Reading an antibody interface, swap by swap

The starting design is an antibody Fv set against a largely helical face of a bacterial self-protective colicin-like immunity protein from Planctomycetia. All structures and outcomes here come from computation, not experiment.

Target: MSQRLLKFAEDFLQRKTPVEDFVDAYADAWRTERDNNEILEDDPITSEKLSTFFCLVDLYKPDEDREDYEVDEAELRLRMQRVFDGELDEPNNR

Starting design: VH: EVKLEESGGGLVQPGGSMKLSCAASGFYFRFFAMDWVRQSPEKGLEWVAEIRAYFANYAIHYAESVKGRFTVSRDDSKSSVYLQMNSLRAEDTGIYYCSGGLLDYWGQGTLVTVSA VL: QVVLTQSPGIMSASPGEKVTITCSASSSVSKIYWFQQKPGTSPKLWIYSTSKLASGVPARFRGSGSGTSYSLTISRMEAEDAATYYCQQRPSPPGTFGGGTKLEIK

Backbone model:
């Protein structure tokens, strides 16, 4: 179980880490844990959260010319908080 | 452990149609954007199409050279991505790769030959 | 649409030589990715986010650049480095590739 990545994400959500210090560092740490076979060794719920965070930080684009599916800091934090709280970033169930 | 396996390539006449498939395993497929990239001696690597994951509303993008002729789709329940190719031209000839995980993962490719 | 121009198209280097391959963008891009490809194989991610080495890539490789000018550098050429290298701009679609640089061993 990767408590290191989960704690890093939690610290970001608590605003202990600026977005510009977080997104690239999280992606790098996630790739490192993947390459060491650590991500899939976590329980399924934790592994899914950490992979979802990786995909969300990839969508971060602070500039005004972002595509509709790309996110600014406010949207990144909102979606990551919902995932952290156990609301995985799933399609609507309508 | 990660596997991407393309299939469906072959010989086709100009103006014809072909559908490529890519089966994925070893990762959380439903979270990742999937891409088609082709390669020819004349053009090298050429990005063709991307379909994003569900949380990006399955956003789709095409290279200008294929827009209106190719359709990318995905089926998350089968961990598969597809490329429907219509109105094929000689310049569409090449090896077609399925790629995922922010282009960290590549399949072995499937050859598409468009020739009279 | 961003156009990536790689230079040179083909080059040779002796073992131990420093190698620099360039990738120029028609307009500013935020990040460049590099791929290595050997004949008969699929491309491999080599350098991501401009300067970060993919898993298993030797420390003699470096990526650098910003704006419209990017490079891949090998501090000391080795025979196993002979391959074609492609740059790619990301994250914005289209994920345009450069035309490639074929690096040969002398």
């Amino acid at each position: 179980m990767s408590q290191r990545l989960l704690k890093f994400a939690e610290d970001f959500l608590q605003r202990k880490t600026p977005v510009e210090d977080f997104v690239d560092a999280y992606a790098d740490a996630w790739r490192t844990e993947r390459d060491n076979n650590e991500i899939l060794e976590d329980d399924p719920i934790t592994s899914e959260k950490l992979s979802t965070f990786f995909c969300l930080v990839d969508l971060y684009k602070p500039d005004e010319d972002r595509e509709d599916y790309e996110v600014d800091e406010a949207e990144l934090r909102l979606r990551m908080q919902r995932v952290f709280d156990g609301e995985l970033d799933e399609p609507n169930n309508r | 452990e990660v596997k991407l396996e393309e299939s469906g390539g072959g010989l086709v006449q100009p103006g014809g149609s072909m559908k490529l498939s890519c089966a994925a395993s070893g990762f959380y497929f439903r979270f990742f954007a999937m891409d088609w990239v082709r390669q020819s001696p004349e053009k090298g690597l050429e990005w063709v199409a991307e379909i994003r994951a569900y949380f990006a509303n399955y956003a789709i993008h095409y290279a200008e050279s294929v827009k209106g002729r190719f359709t990318v789709s995905r089926d998350d329940s089968k961990s598969s991505v597809y490329l429907q190719m219509n109105s094929l031209r000689a310049e569409d000839t090449g090896i077609y790769y399925c790629s995922g995980g922010l282009l960290d993962y590549w399949g072995q490719g499937t050859l598409v030959t468009v020739s009279a | 649409q961003v156009v990536l121009t790689q230079s040179p198209g083909i080059m040779s280097a002796s073992p131990g030589e420093k190698v620099t391959i360039t990738c120029s963008a028609s307009s500013s891009v935020s990040k460049i990715y590099w791929f290595q490809q050997k004949p008969g194989t699929s491309p491999k991610l080599w350098i991501y986010s401009t300067s970060k080495l993919a898993s298993g890539v030797p420390a003699r490789f470096r990526g650098s650049g910003s704006g419209t000018s990017y490079s891949l550098t090998i501090s000391r050429m080795e025979a196993e480095d002979a391959a074609t290298y492609y740059c790619q701009q990301r994250p914005s679609p289209p994920g345009t590739f450069g035309g490639g640089t074929k690096l040969e061993i002398k």

Numbering runs sequentially along each chain. Heavy-chain F32, F55 and L102 cover a mostly nonpolar target patch formed by W30, F54, C55, L56 and L59. Around it, heavy-chain R30, R52 and D104 form salt bridges with target E48, D58 and the R31/R34 pair, respectively. Light-chain K31 and K52 pair with target D24 and D28. This design is the current lead as the trials begin.

1. True or false: heavy-chain Y28->S + R52->V + Y105->Q + light-chain K52->E would favor binding over the current lead. False; predicted binding weakens, and no reliable pose emerges. Plausibly, valine forfeits the salt bridge to target D58, while glutamate confronts target D28 with a like charge.

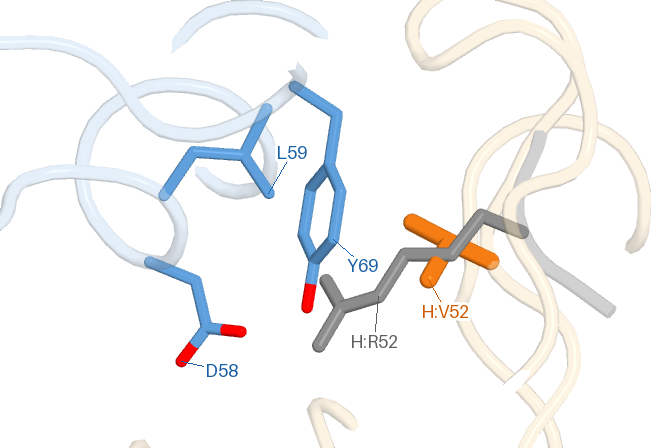
Heavy-chain R52->V near target D58, L59 and Y69, with the old side chain gray, the new orange and the target blue. Dashes in these pictures mark polar contacts in a single prediction; the discussion ignores those that don't recur across predictions.

2. Imagine the current lead with heavy-chain F32->I + D104->S + Y105->P + light-chain S92->T. How would affinity compare? It is predicted to be comparable. Isoleucine keeps target W30 and F54 but loses C55, and serine gives up both salt bridges. The pose shifts, and new heavy-chain contacts with target R34 and N37 may compensate.

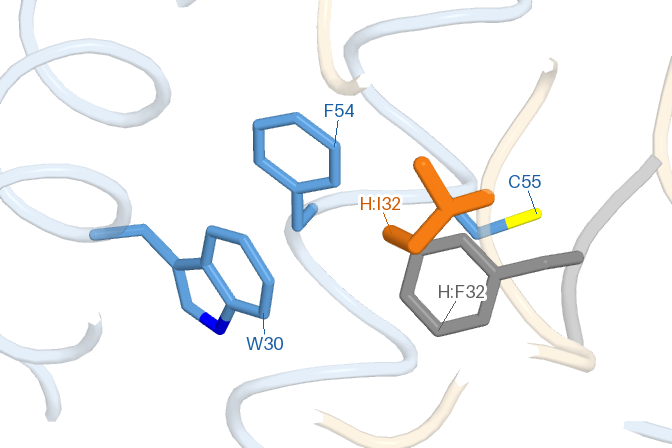
Heavy-chain F32->I near target W30, F54 and C55.

3. How should heavy-chain F55->Y + Y105->K + light-chain Y48->D + K52->E rank against the current lead? Below it in predicted binding, with no trustworthy pose. Charge repulsion is a likely cause: two acids replace the partners of target D28, and lysine replaces a ring that lay against target R34.

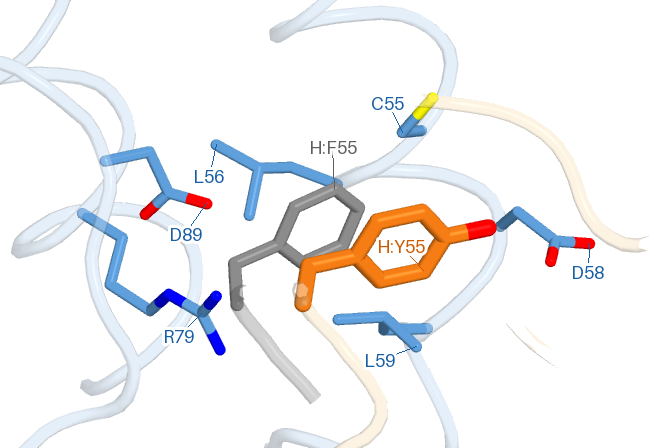
Heavy-chain F55->Y near target C55, L56 and L59.

4. Does heavy-chain Y54->R + F55->V improve binding? Yes, the prediction improves, and this becomes the current lead. Arginine keeps the hydrogen bond to the target D89 backbone and may suit that acidic loop. Valine loses target C55 but holds L56 and L59, while heavy-chain A56 and N57 gain packing on target L59 and P91. Neither swap can claim the credit alone.

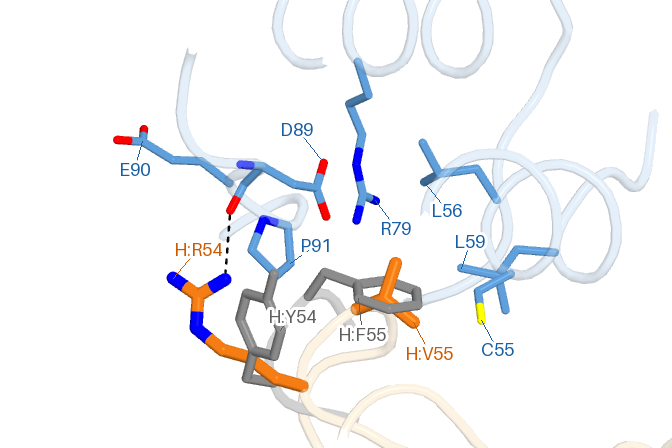
Heavy-chain Y54->R + F55->V near target L56, L59 and D89.

5. Is the interaction likely to be reinforced by heavy-chain Y28->H + R52->Y + R54->E + L102->F? No, it is predicted to be undermined. Histidine and phenylalanine keep most of the old contacts. However, tyrosine cannot form the salt bridge to target D58, and glutamate lets go of target D89, so the lost positive charges probably matter.

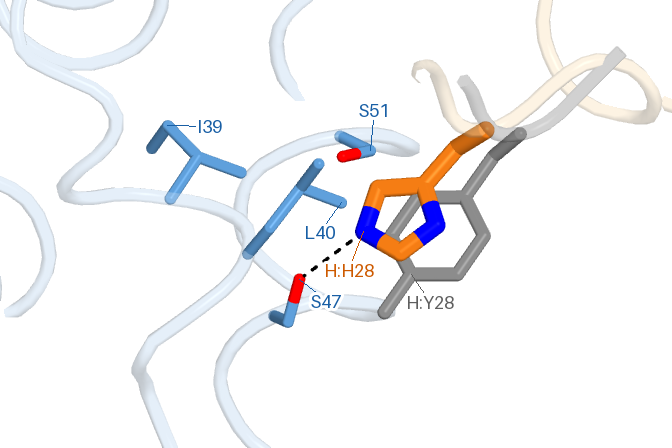
Heavy-chain Y28->H near target L40 and S47.

6. True or false: heavy-chain F31->Y + R54->K would favor binding. False; modelled binding is about the same. The new hydroxyl hydrogen-bonds to target E48, but lysine misses the target D89 backbone and heavy-chain V55 slips off both target leucines. Gain and loss may cancel.

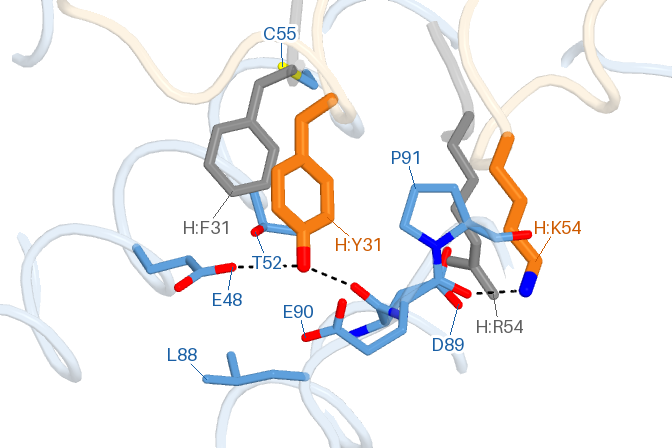
Heavy-chain F31->Y + R54->K near target E48, D89 and P91.

7. Suppose the current lead carries heavy-chain Y28->D + F31->Y + R52->M + A56->V. What happens to affinity? It is predicted to fall sharply, and the pose is uncertain. Since F31->Y was just tolerated, likelier causes are the broken bridge to target D58 and an acid replacing the ring on target S47.

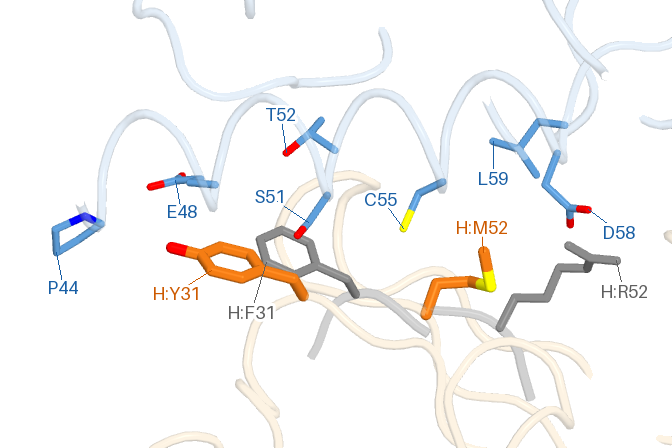
Heavy-chain F31->Y + R52->M near target E48, S51 and D58.

8. Where does heavy-chain F31->Y + V55->R + L102->A + light-chain A54->E rank? Far below the current lead in predicted binding, without a dependable pose. Arginine brings charge to a spot facing target L56 and L59, and alanine is probably too short to cover target F54.

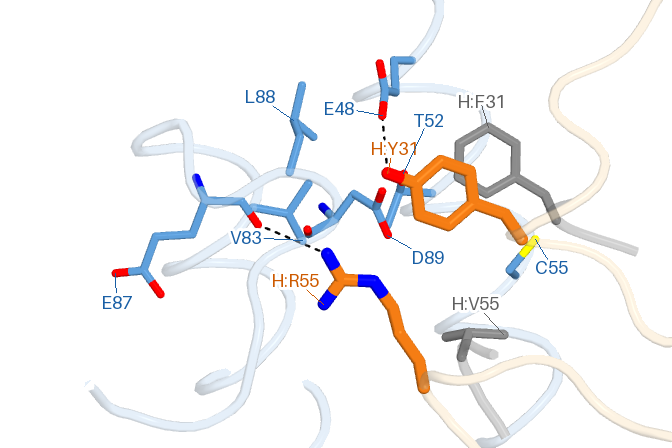
Heavy-chain F31->Y + V55->R near target E48, T52 and D89.

9. Is heavy-chain F32->H + L102->M an improvement? No; predicted binding is neither better nor worse. Histidine still rests on target W30 and F54 but loses C55, and methionine keeps only target D58. The thinner contacts do not explain the level result.

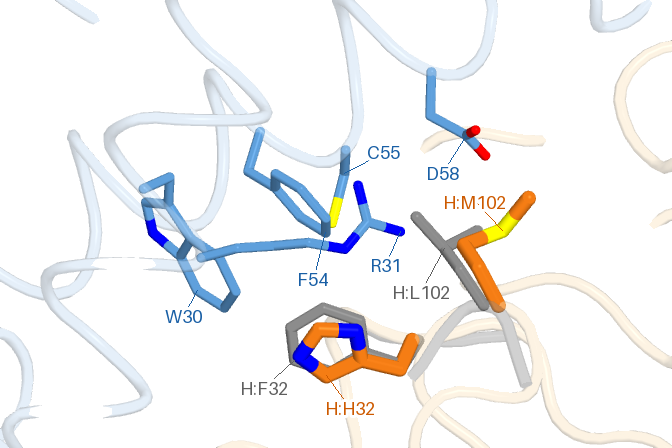
Heavy-chain F32->H + L102->M near target W30, F54 and D58.

10. Would heavy-chain F32->Y + N57->D + A59->L + D104->N reinforce the interaction? No, it is predicted to be badly undermined, and no credible pose is found. Asparagine removes the charge facing target R31 and R34, but trial 2 survived that loss. Crowding near target W30 or Y69, or an acid beside the target's acidic loop, may contribute.

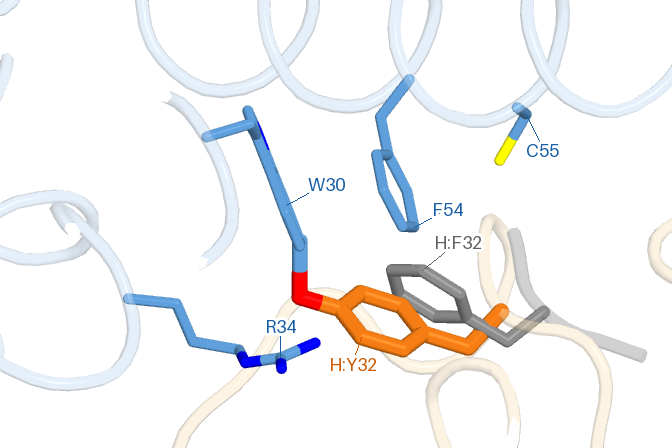
Heavy-chain F32->Y near target W30, F54 and C55.

11. True or false: heavy-chain V55->P + G101->I would favor binding. False; computed binding holds steady. Proline keeps the backbone hydrogen bond to target R79 but leaves L56 and L59. Isoleucine reaches target W30 and F54, perhaps repaying that nonpolar contact.

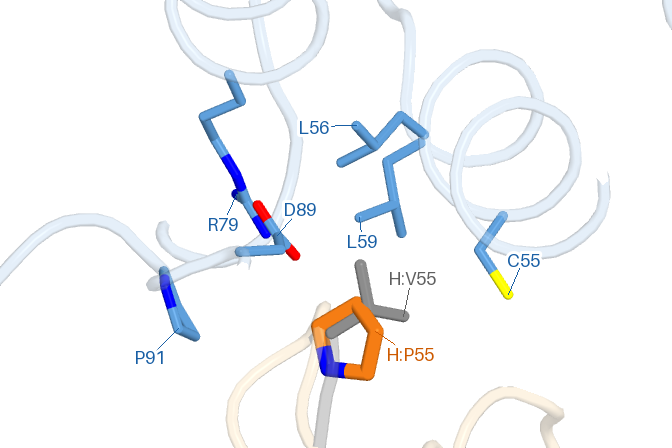
Heavy-chain V55->P near target L56, L59 and R79.

12. Picture the current lead with heavy-chain V55->R + light-chain R90->K. How would affinity compare? It is predicted to be lower. The new arginine finds target T52 and a salt bridge to D89, but abandons L56, L59 and R79. Light-chain position 90 has no steady contact either way, suggesting that this bridge is a poor trade.

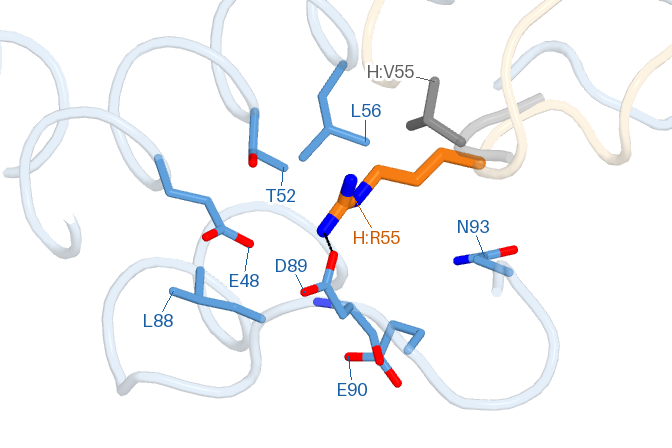
Heavy-chain V55->R near target T52, L56 and D89.

13. How should heavy-chain F31->L + V55->M + L102->F + light-chain K52->I rank? Far above the current lead in predicted binding, so it takes over. Leucine moves from target E48 to T52, keeping S51. Methionine and phenylalanine each add target C55 to their existing contacts, and isoleucine still rests on target D28. Fuller coverage of the nonpolar patch is a plausible shared explanation.

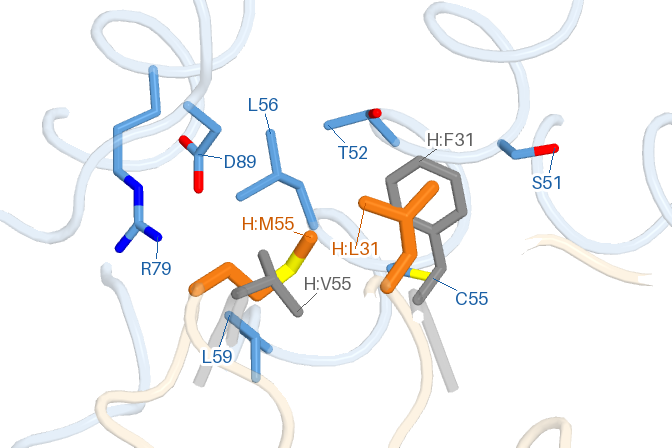
Heavy-chain F31->L + V55->M near target T52, C55 and L56.

14. Does heavy-chain Y28->E + R52->Y + R54->Y + light-chain S55->M improve binding? No, the model shows a regression. Glutamate sits near the like-charged target E48, and the tyrosines erase salt bridges to target D58 and E90, the latter being heavy-chain R54's partner in the current lead. Methionine keeps the contacts with target D35, so charge looks responsible.

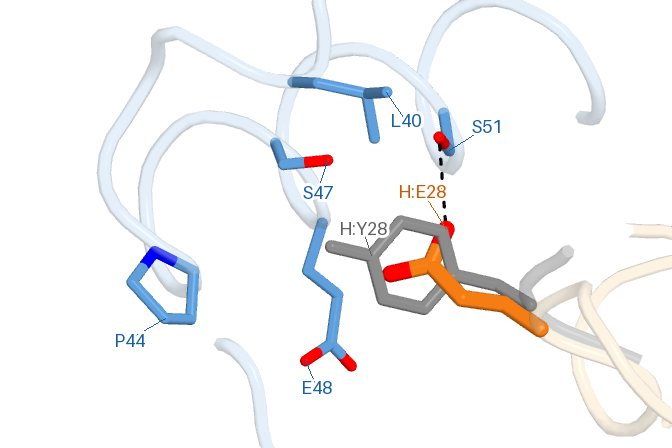
Heavy-chain Y28->E near target S47, E48 and S51.

15. Is the interaction reinforced by heavy-chain L31->I + M55->E + Y105->L + light-chain S49->G? No, it is predicted to weaken greatly. Isoleucine adds target C55, but glutamate loses the packing on target C55, L56 and L59, probably because a charge fits poorly there. The hydrogen bond from heavy-chain Y105 to target R34 and the bridge to target E90 also disappear.

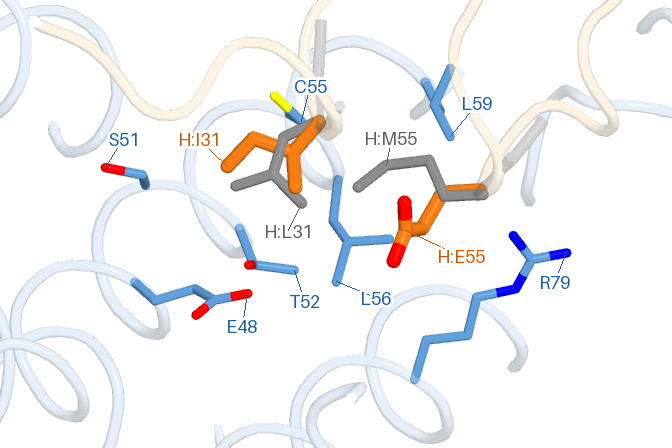
Heavy-chain L31->I + M55->E near target C55, L56 and L59.

16. True or false: heavy-chain R30->Y + L31->N + F32->L + light-chain S55->G would favor binding. False; predicted binding declines. Tyrosine reduces the salt bridge with target E48 to a hydrogen bond, leucine loses target W30 and F54, and glycine sheds packing on target D35. Asparagine's hydrogen bond to target T52 apparently cannot compensate.

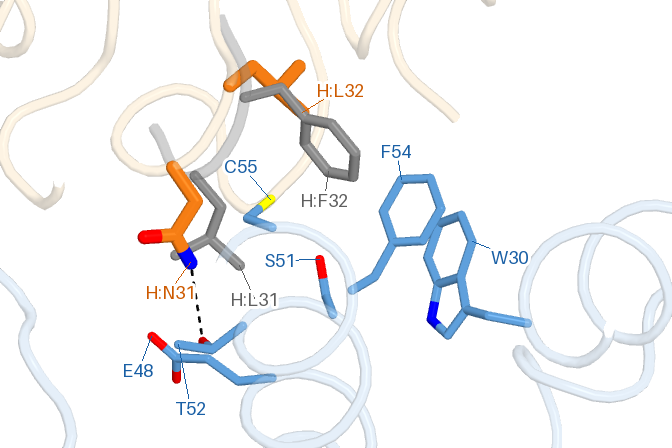
Heavy-chain L31->N + F32->L near target W30, T52 and F54.

17. Imagine the current lead with heavy-chain Y28->F + A33->P + N57->R + light-chain P93->K. How would affinity compare? It is predicted to be higher, making this the current lead. Phenylalanine keeps the packing on target S47, E48 and S51 without the hydroxyl. Arginine adds a hydrogen bond to the target N92 backbone and packs on target R94 despite their like charges. That longer reach may help; proline and lysine make no steady target contact.

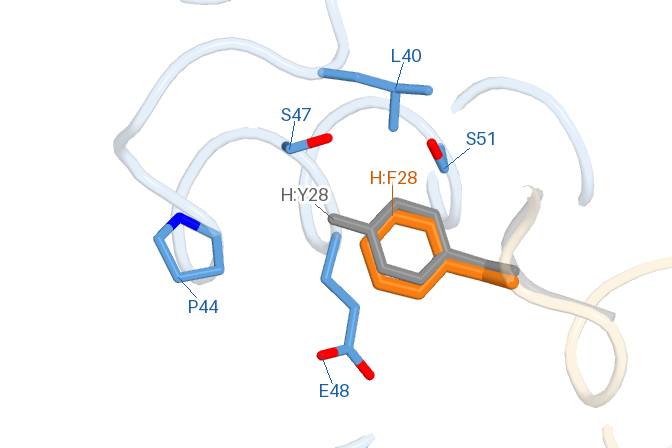
Heavy-chain Y28->F near target S47, E48 and S51.

18. Where does light-chain I52->L + L53->I rank? Level with the current lead in predicted binding. Leucine rests on target D28 as isoleucine did, and light-chain position 53 lies at the fringe, so these isomers seem interchangeable.

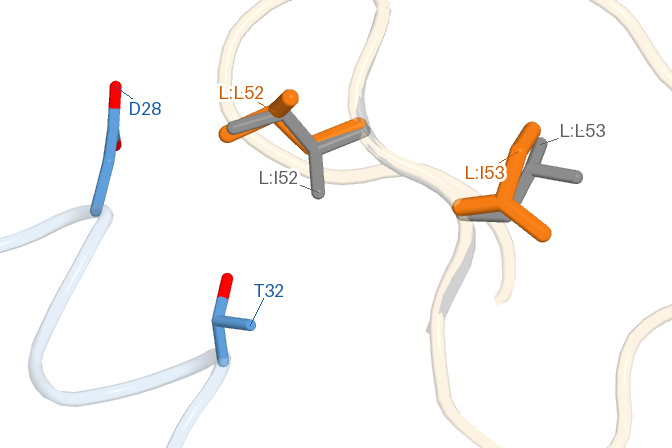
Light-chain I52->L + L53->I near target D28 and T32.

The best design overall comes from trial 17 and carries forward the swaps of trials 4 and 13, with methionine replacing valine at heavy-chain position 55. Its interface is confidently modelled, and its predicted binding far exceeds the start's.

Final design: VH: EVKLEESGGGLVQPGGSMKLSCAASGFFFRLFPMDWVRQSPEKGLEWVAEIRARMARYAIHYAESVKGRFTVSRDDSKSSVYLQMNSLRAEDTGIYYCSGGFLDYWGQGTLVTVSA VL: QVVLTQSPGIMSASPGEKVTITCSASSSVSKIYWFQQKPGTSPKLWIYSTSILASGVPARFRGSGSGTSYSLTISRMEAEDAATYYCQQRPSKPGTFGGGTKLEIK

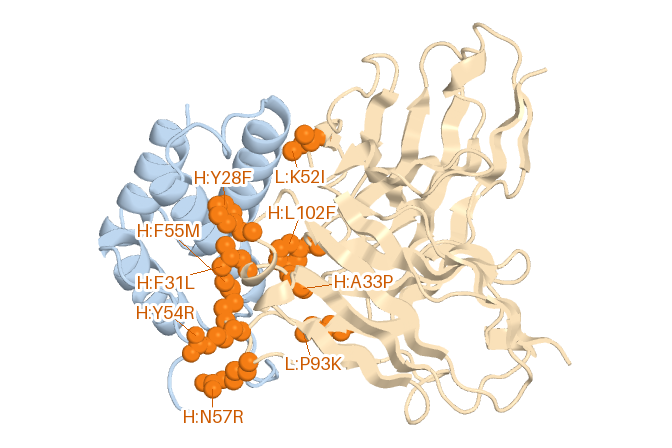
The final complex, with the target pale blue, the binder pale orange and changed side chains as orange spheres.

What does this target want? The predictions favor nonpolar coverage of its W30, F54, C55, L56 and L59, best supplied here by heavy-chain F32, M55 and F102. Alongside, they favor an aromatic ring at heavy-chain 28 and leucine at 31, against the target helix bearing S51.

Around that core, they favor heavy-chain arginines at 30, 52 and 54 for target E48, D58 and E90, and at 57 for the loop near target N92. Heavy-chain D104 and Y105 hold target R34, though they appear replaceable, and an aliphatic light-chain residue 52 suffices at target D28.

The predictions disfavor either charge at heavy-chain 55, loss of heavy-chain R52, and acids at heavy-chain 28 or 54 or light-chain 52. Because swaps always came in groups, each preference remains an inference.